A phenylalanine on an exposed strand marked the binding site of the target, a PEP-CTERM sorting domain-containing protein from Phycisphaerales, and methionine-rich loops lay nearby. All structures and binding effects described here were computed, and none was measured in an experiment.

Target sequence: MNTFQTASCATLALGVSAGTASAQTWPQVDGPMEHVMISFDGTAVTSHADFASPPEMKNYGESYTPPADVLDGKFYSSQFGFLADGFISLDAGTAIWIEMTSATPGLEVYEGGMRMMRDMHTYAPIFGTDGSDTTWKWNGMMHHPWFAATNPGNYSADFNIYIGDEITGAALSGYVPSTVTLEWVTVPAPTSASILGLGGLVGMRRRRH

Starting minibinder, 76 residues: GKIFYSNMKFKDGDDDIYFLASYYDDDDGDNRLVIVLAVNNGDNYDEFEYEFDVPPDVDEDLFLAIVSFLYLLLVD

Folding the sequences together gives this model.
């Protein structure tokens, strides 16, 4: 705990880590947080995501410490997060659930958490990735999933945010859900147009090694 | 049981600061309050989590009073 506290000049969580952290590689946290703000008035869920441009999914060409190795060699971003908008009070036996109702083929989603606690995330497939449920129970805390794709392109996904049974996730009557659409673009390496040319060379270098 | 969530967001210079609170009854009859203080200053982000056992039957007004008090203790 002291290390986290002493690291706080830049980050309180950091200090960590004296020595041991140098052996591990965790996914990059790049770009500002962009929140899907979720509110609930007792009957209706409201949500919005006010991003000026789609977050960039970036491929860093890195291999990561398990379980984050699900992101190896992929374009990914954790910029979007789910966040309560003010105060939420839920009826007993209910929870807020989020369902990804559609997505560009090839979009993958892995469970995150608080954004910088990436070494404590599960990286479990969610929202339909690897056959996981398309619904996901939100616990009301800030949560930044890892959105990823193997292939470059533009990605979007639609989400339905609804009140469901706290155990089963079955949508409950008498509440009004909300929908939101999120978007991403992959970043080719643009200094990497040179680097895409060099990407061929890097592949050749791998063969030389 | 009752479930409350709260997010108080504010800026301190260029930093975004989030004071997050979650209250719920567990099935064992214990009530938990979880507070997360998160600070985001561009490329850096810190998180601190605090858990409290609280009396049962916290209503909305008491929840908000507790959260406001803890905000003053933990943020200032």

The binder's first strand paired with the target through backbone hydrogen bonds to Gly86, Ile88 and Leu90. Its other strands faced the target's methionines, and its helix rested against target Phe87. At each step, a script made substitutions in the binder's parent sequence, the best design up to that point, and the variant was compared with that parent.

The first step, Tyr5Glu + Tyr18Phe + Glu47Ser, was predicted, put simply, to make the binder hold the target less tightly. Tyr5, on the first strand, had lain against target Ile88, Leu90, Asn139 and Gly140. Tyr18, on the second, had met target Met33, His35, Leu83 and Met142, and Glu47, on the fourth, Met114 and Met117. The variant could not be placed reliably. A charge in the largely nonpolar site of Tyr5 was a plausible cause, though not an isolated one.

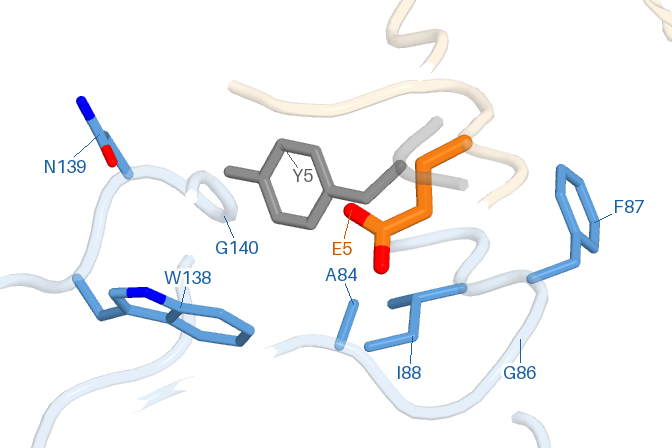
Tyr5Glu overlaid on the parent's pose near target Ile88, Asn139 and Gly140, with the old side chain gray, the new one orange and target residues blue. The close-ups each come from a single predicted structure, whose polar contacts are dashed; a bond that most other predictions lack is treated as absent in the text.

If Tyr45Glu was made, the binder was predicted to bind better. On the fourth strand, the tyrosine had contacted target Met33, Met114 and Met116. Glutamate kept the Met116 contact and hydrogen-bonded to that residue's backbone, suggesting that this loop could accommodate a polar partner. The variant became the parent sequence.

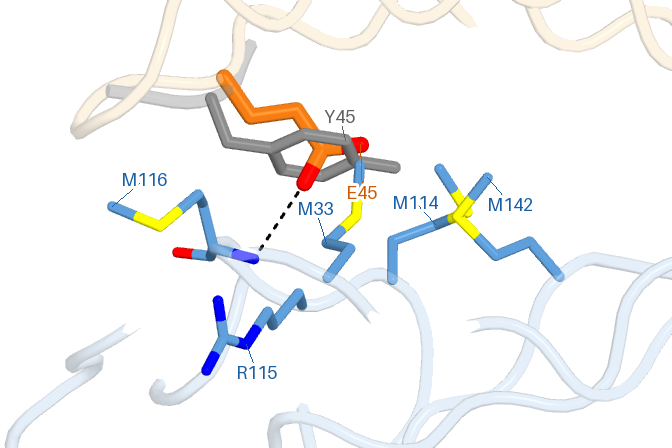
Tyr45Glu beside target Met33, Met114 and Met116.

What happened to predicted binding with Ala21Asn + Glu47Trp was that it fell sharply. Ala21, on the second strand, had only grazed target Met141, while Glu47 had lain against Met114 and Met117. No dependable pose emerged. Tryptophan may have crowded the loop, or asparagine may have unsettled the binder's sheet.

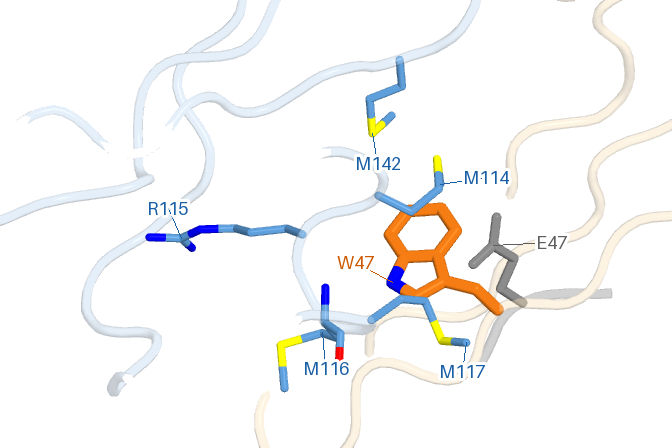
Glu47Trp overlaid on the parent's pose near target Met114, Arg115, Met116 and Met117.

Modelled engagement of the target by the Tyr5Leu variant waned greatly. The tyrosine had spanned target Ile88 and Leu90 on the strand and Asn139 and Gly140 in the adjacent loop. With leucine, the binder's position became uncertain. In this parent, the shorter side chain probably bridged those surfaces too poorly.

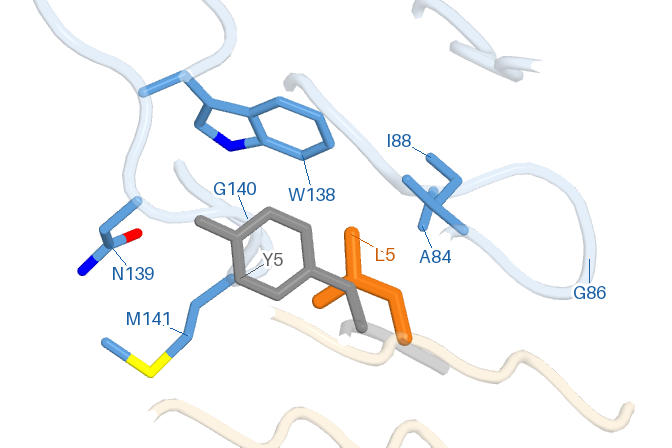
Tyr5Leu near target Ile88, Trp138, Asn139 and Gly140.

Put simply, Phe4Leu was predicted to make the binder stick much less tightly. Phe4, on the first strand, had rested on target Phe87 and Ser89, and the variant had no well-defined pose. Since leucine is also hydrophobic, the ring's size or flat shape appeared to matter.

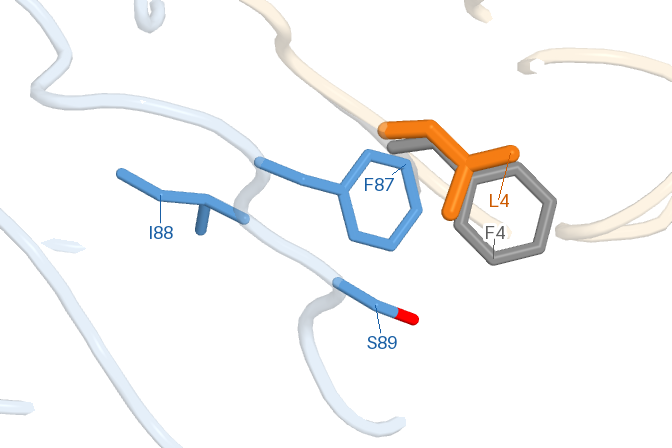
Phe4Leu beside target Phe87, Ile88 and Ser89.

If Tyr5Ile was made, the binder was expected to bind far worse. The ring that had reached from target Ile88 and Leu90 to Asn139 and Gly140 was gone, and no reliable complex was obtained. Isoleucine suits strands, but that preference apparently did not offset its shorter reach.

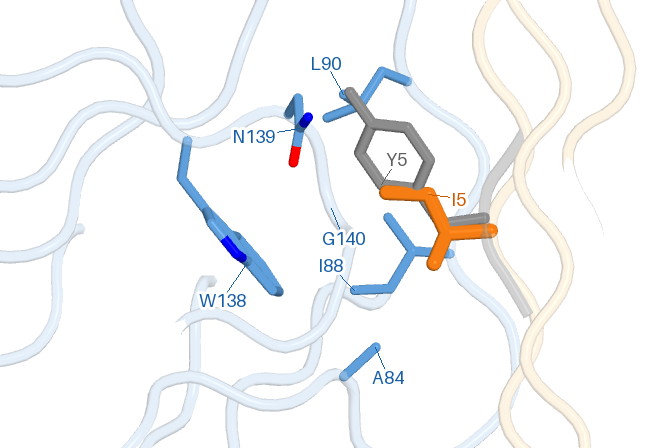
Tyr5Ile near target Ile88, Leu90, Asn139 and Gly140.

With Tyr5Gln + Asn40Ala, predicted binding went down steeply. Asn40, on the third strand, had contacted target Met33, and Tyr5 had covered the surface around Ile88 and Gly140. The model could not settle on a pose. Glutamine offers hydrogen bonding but no broad face, which may have contributed alongside the shortening of residue 40.

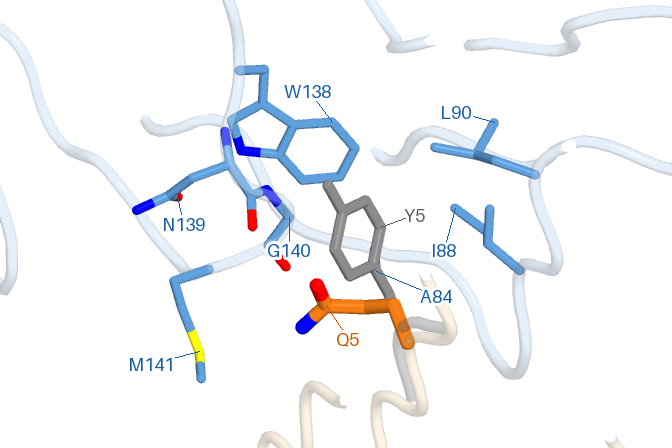
Tyr5Gln overlaid on the parent's pose near target Ile88, Leu90, Asn139 and Gly140.

Computed engagement by the Ser6Leu + Phe19Lys + Ala38Val variant intensified greatly. On the first strand, Ser6 had only brushed target Gly86 and Phe87, whereas leucine sat against the Phe87 ring. Position 19 made no lasting target contact before or after, and position 38 stayed at the fringe of target Met114.

Elsewhere, binder Val36 gained contact with target Met114 as binder Leu20 lost it. Binder Glu47 formed hydrogen bonds to the backbone of target Arg115 and Met116, while Glu45 lost its bond to Met116. Added nonpolar cover for Phe87 was a reasonable explanation, but no substitution was tested alone. All three entered the parent sequence.

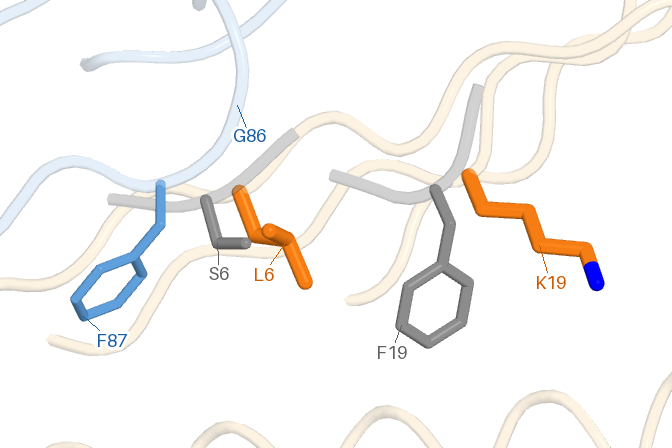
Ser6Leu and Phe19Lys, shown with target Gly86 and Phe87.

Put simply, Ser22Leu + Leu64Tyr was predicted to loosen the binder's hold considerably. Ser22, on the second strand, had been at the edge of target Met141, and Leu64, in the helix, had pressed on Phe87. The variant's placement was unreliable. Tyrosine may have been too bulky beside Phe87, although the leucine at position 22 could also have been responsible.

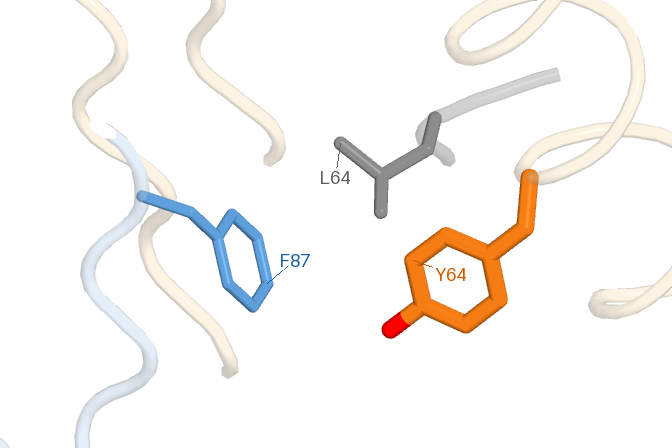
Leu64Tyr overlaid on the parent's pose beside target Phe87.

If Leu6Gly + Leu20Phe + Glu51Asp was made, much weaker binding was predicted. Leu6 had covered target Phe87, second-strand Leu20 had met Met141 and Met142, and fourth-strand Glu51 had scarcely reached Ala7. No credible pose was found. Glycine removed a packing side chain and probably loosened the pairing strand, but its effect was not separated from the others.

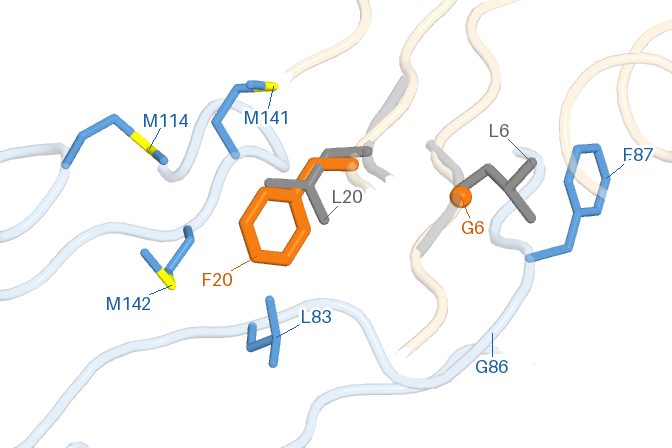
Leu20Phe and Leu6Gly, shown with target Leu83, Phe87, Met141 and Met142.

What happened with Lys2Arg + Tyr5His + Leu64Tyr was that predicted binding dropped heavily. Lys2, just ahead of the first strand, had skimmed target Ser89, Leu90 and Asp91. The other substitutions altered side chains lying on target Ile88 and Phe87, respectively, and the complex was left unresolved. Histidine's smaller, more polar ring may have been a poor substitute, but Leu64Tyr confounded that reading.

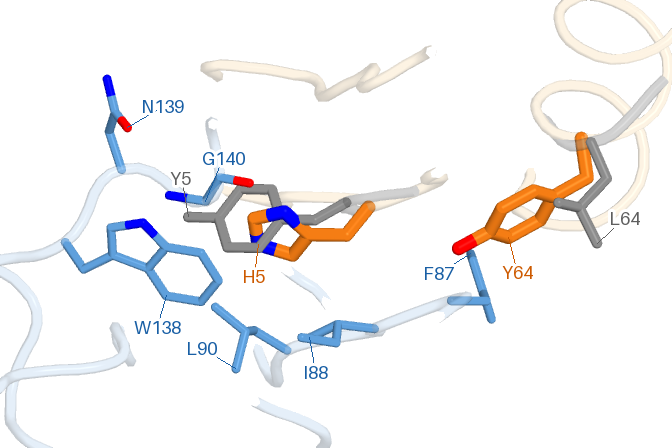
Tyr5His and Leu64Tyr overlaid on the parent's pose near target Phe87, Ile88 and Gly140.

Predicted engagement by the Tyr5Leu + Phe52Tyr + Ile66Leu variant waned markedly. Leu5 kept the backbone hydrogen bond to target Ile88 and contact with Ile88 and Gly140, but no longer reached Leu90 or Asn139. Binder Val34 also lost contact with target Met141. Positions 52 and 66 stayed off the interface, so the reduced coverage at position 5 was the most visible explanation.

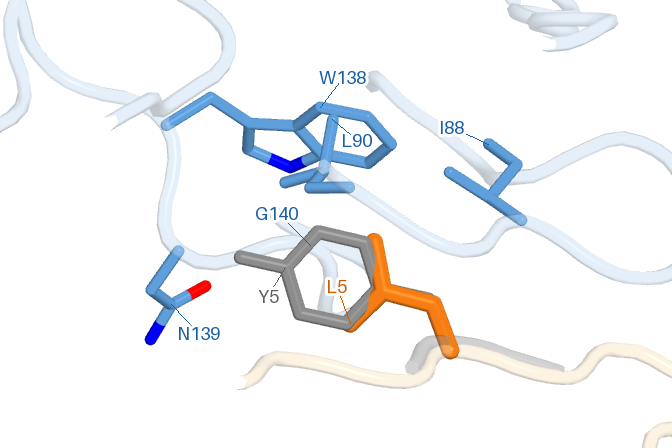
Tyr5Leu near target Ile88, Leu90, Asn139 and Gly140.

Put simply, Phe4Tyr + Phe48His was expected to make the binder stick far less tightly. Phe4 had lain on target Phe87 and Ser89, while Phe48, on the fourth strand, had no consistent target contact. The variant lacked a trustworthy pose. The added hydroxyl may have fitted badly, or histidine may have disturbed the binder's fold.

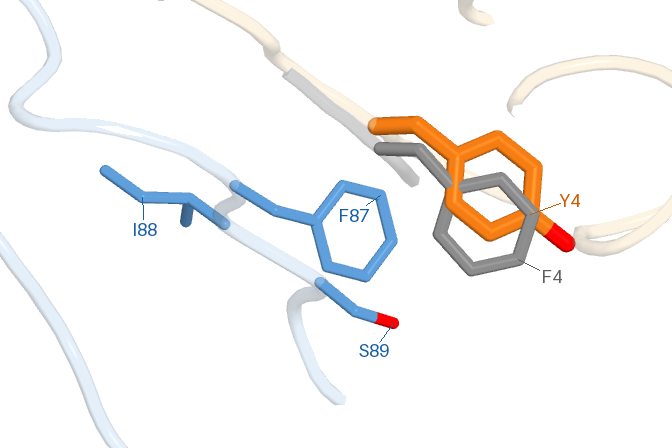
Phe4Tyr beside target Phe87, Ile88 and Ser89.

If Ser22Lys + Phe48Ser was made, the binder was predicted to bind better. Where serine had hardly reached target Met141, lysine lay against it and hydrogen-bonded to the backbone of Asn139. Position 48 remained off the interface, and binder Val34 lost its Met141 contact. Lysine's nonpolar stem and charged tip plausibly suited a methionine beside exposed backbone, though Ser48 may have contributed indirectly. Both substitutions joined the parent sequence.

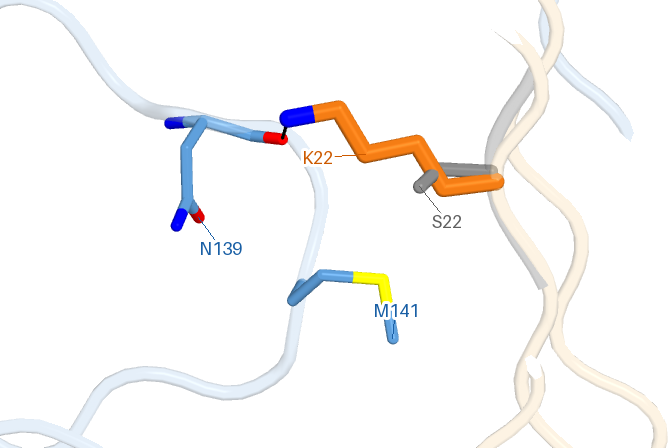
Ser22Lys beside target Asn139 and Met141.

With Gly1Asn + Phe4Lys + Ala21Met, computed binding went down a long way. Gly1 and Ala21 had only marginal contact with target Ala92 and Met141, respectively, whereas Phe4 had sat firmly on Phe87 and Ser89. No reliable arrangement emerged. Loss of the ring was the likeliest cause, consistent with the earlier Phe4Leu result.

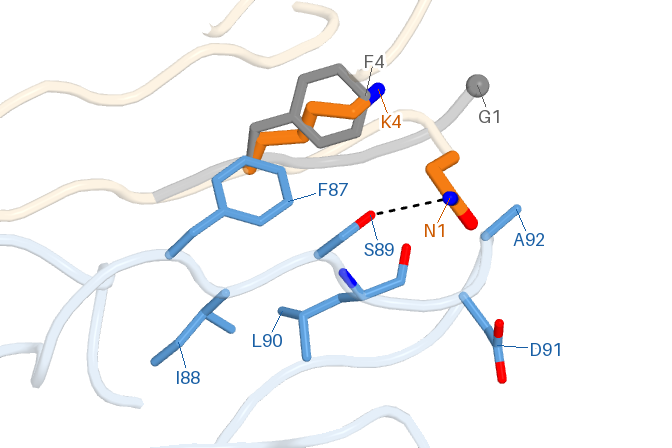
Phe4Lys and Gly1Asn near target Phe87, Ser89, Asp91 and Ala92.

Modelled engagement by the Leu20Phe + Asp26Asn + Ser48Asp variant waned strongly. Phe20 kept contact with target Met141 and Met142 and added Leu83 and Met114, and binder Glu45 regained its bond to the Met116 backbone. Positions 26 and 48 had no regular target contact in either design. The contacts did not explain the decline.

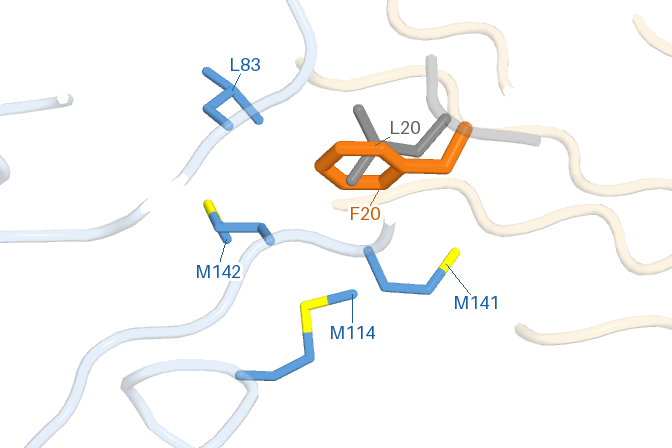
Leu20Phe among target Leu83, Met114, Met141 and Met142.

Put simply, Tyr5Leu + Leu20Ile + Glu49Met was predicted to leave binding about as before. Leu5 retained target Ile88 and Gly140 but gave up Leu90, Trp138 and Asn139. Ile20 added target Leu83 to its contacts with Met141 and Met142, and fourth-strand Met49 came just within reach of Cys9 and Met114. These gains, or the Lys22 now present, may have offset the smaller side chain, so tyrosine was not indispensable in every background. The parent sequence was retained.

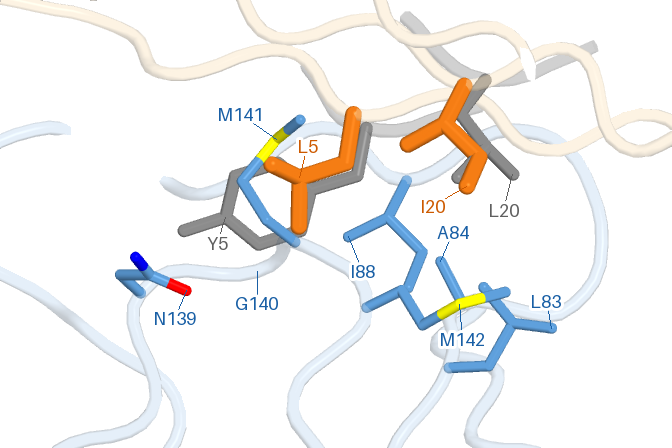
Tyr5Leu and Leu20Ile near target Leu83, Ile88, Gly140, Met141 and Met142.

The best design overall carried Ser6Leu + Phe19Lys + Ser22Lys + Ala38Val + Tyr45Glu + Phe48Ser. It had a confidently modelled interface and was predicted to bind far better than the starting design.

Final sequence: GKIFYLNMKFKDGDDDIYKLAKYYDDDDGDNRLVIVLVVNNGDNEDESEYEFDVPPDVDEDLFLAIVSFLYLLLVD

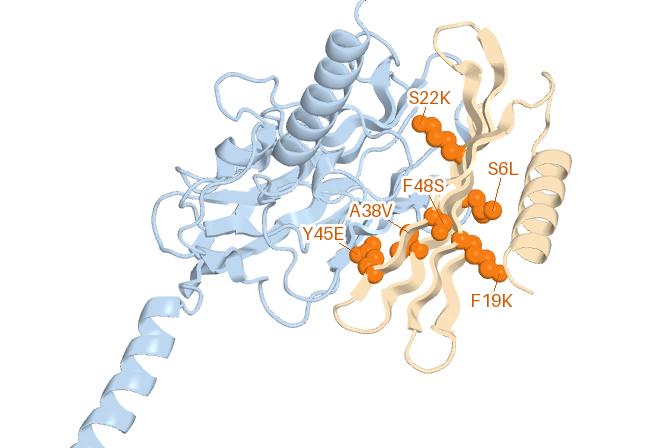
The final complex, with the target pale blue, the binder pale orange and side chains that differ from the start shown as orange spheres.

Taken together, the predictions favored a binder whose first strand paired with target Gly86, Ile88 and Leu90 through the backbone of Asn7, Tyr5 and Ile3. They favored close, mostly nonpolar cover for target Phe87, supplied by binder Phe4 and Leu6 together with Glu60, Phe63 and Leu64 of the helix. Tyrosine was the most dependable choice at position 5, where it reached across to the target's Trp138–Gly140 loop.

Against the target's methionines, the favored design used Tyr18 and the moderately sized Leu20, Val36 and Val38. Long, charged side chains served at the margins: binder Lys22 bonded to the backbone of target Asn139, Glu47 to that of Arg115 and Met116, and Lys2 formed a salt bridge with Asp91. Glutamate was preferred to tyrosine at position 45.

The predictions argued against replacing Phe4, and against shortening Tyr5 without support elsewhere. On weaker evidence, drawn from combined substitutions, they also disfavored polar replacements at position 5, glycine at position 6, and larger aromatic side chains at positions 20, 47 and 64.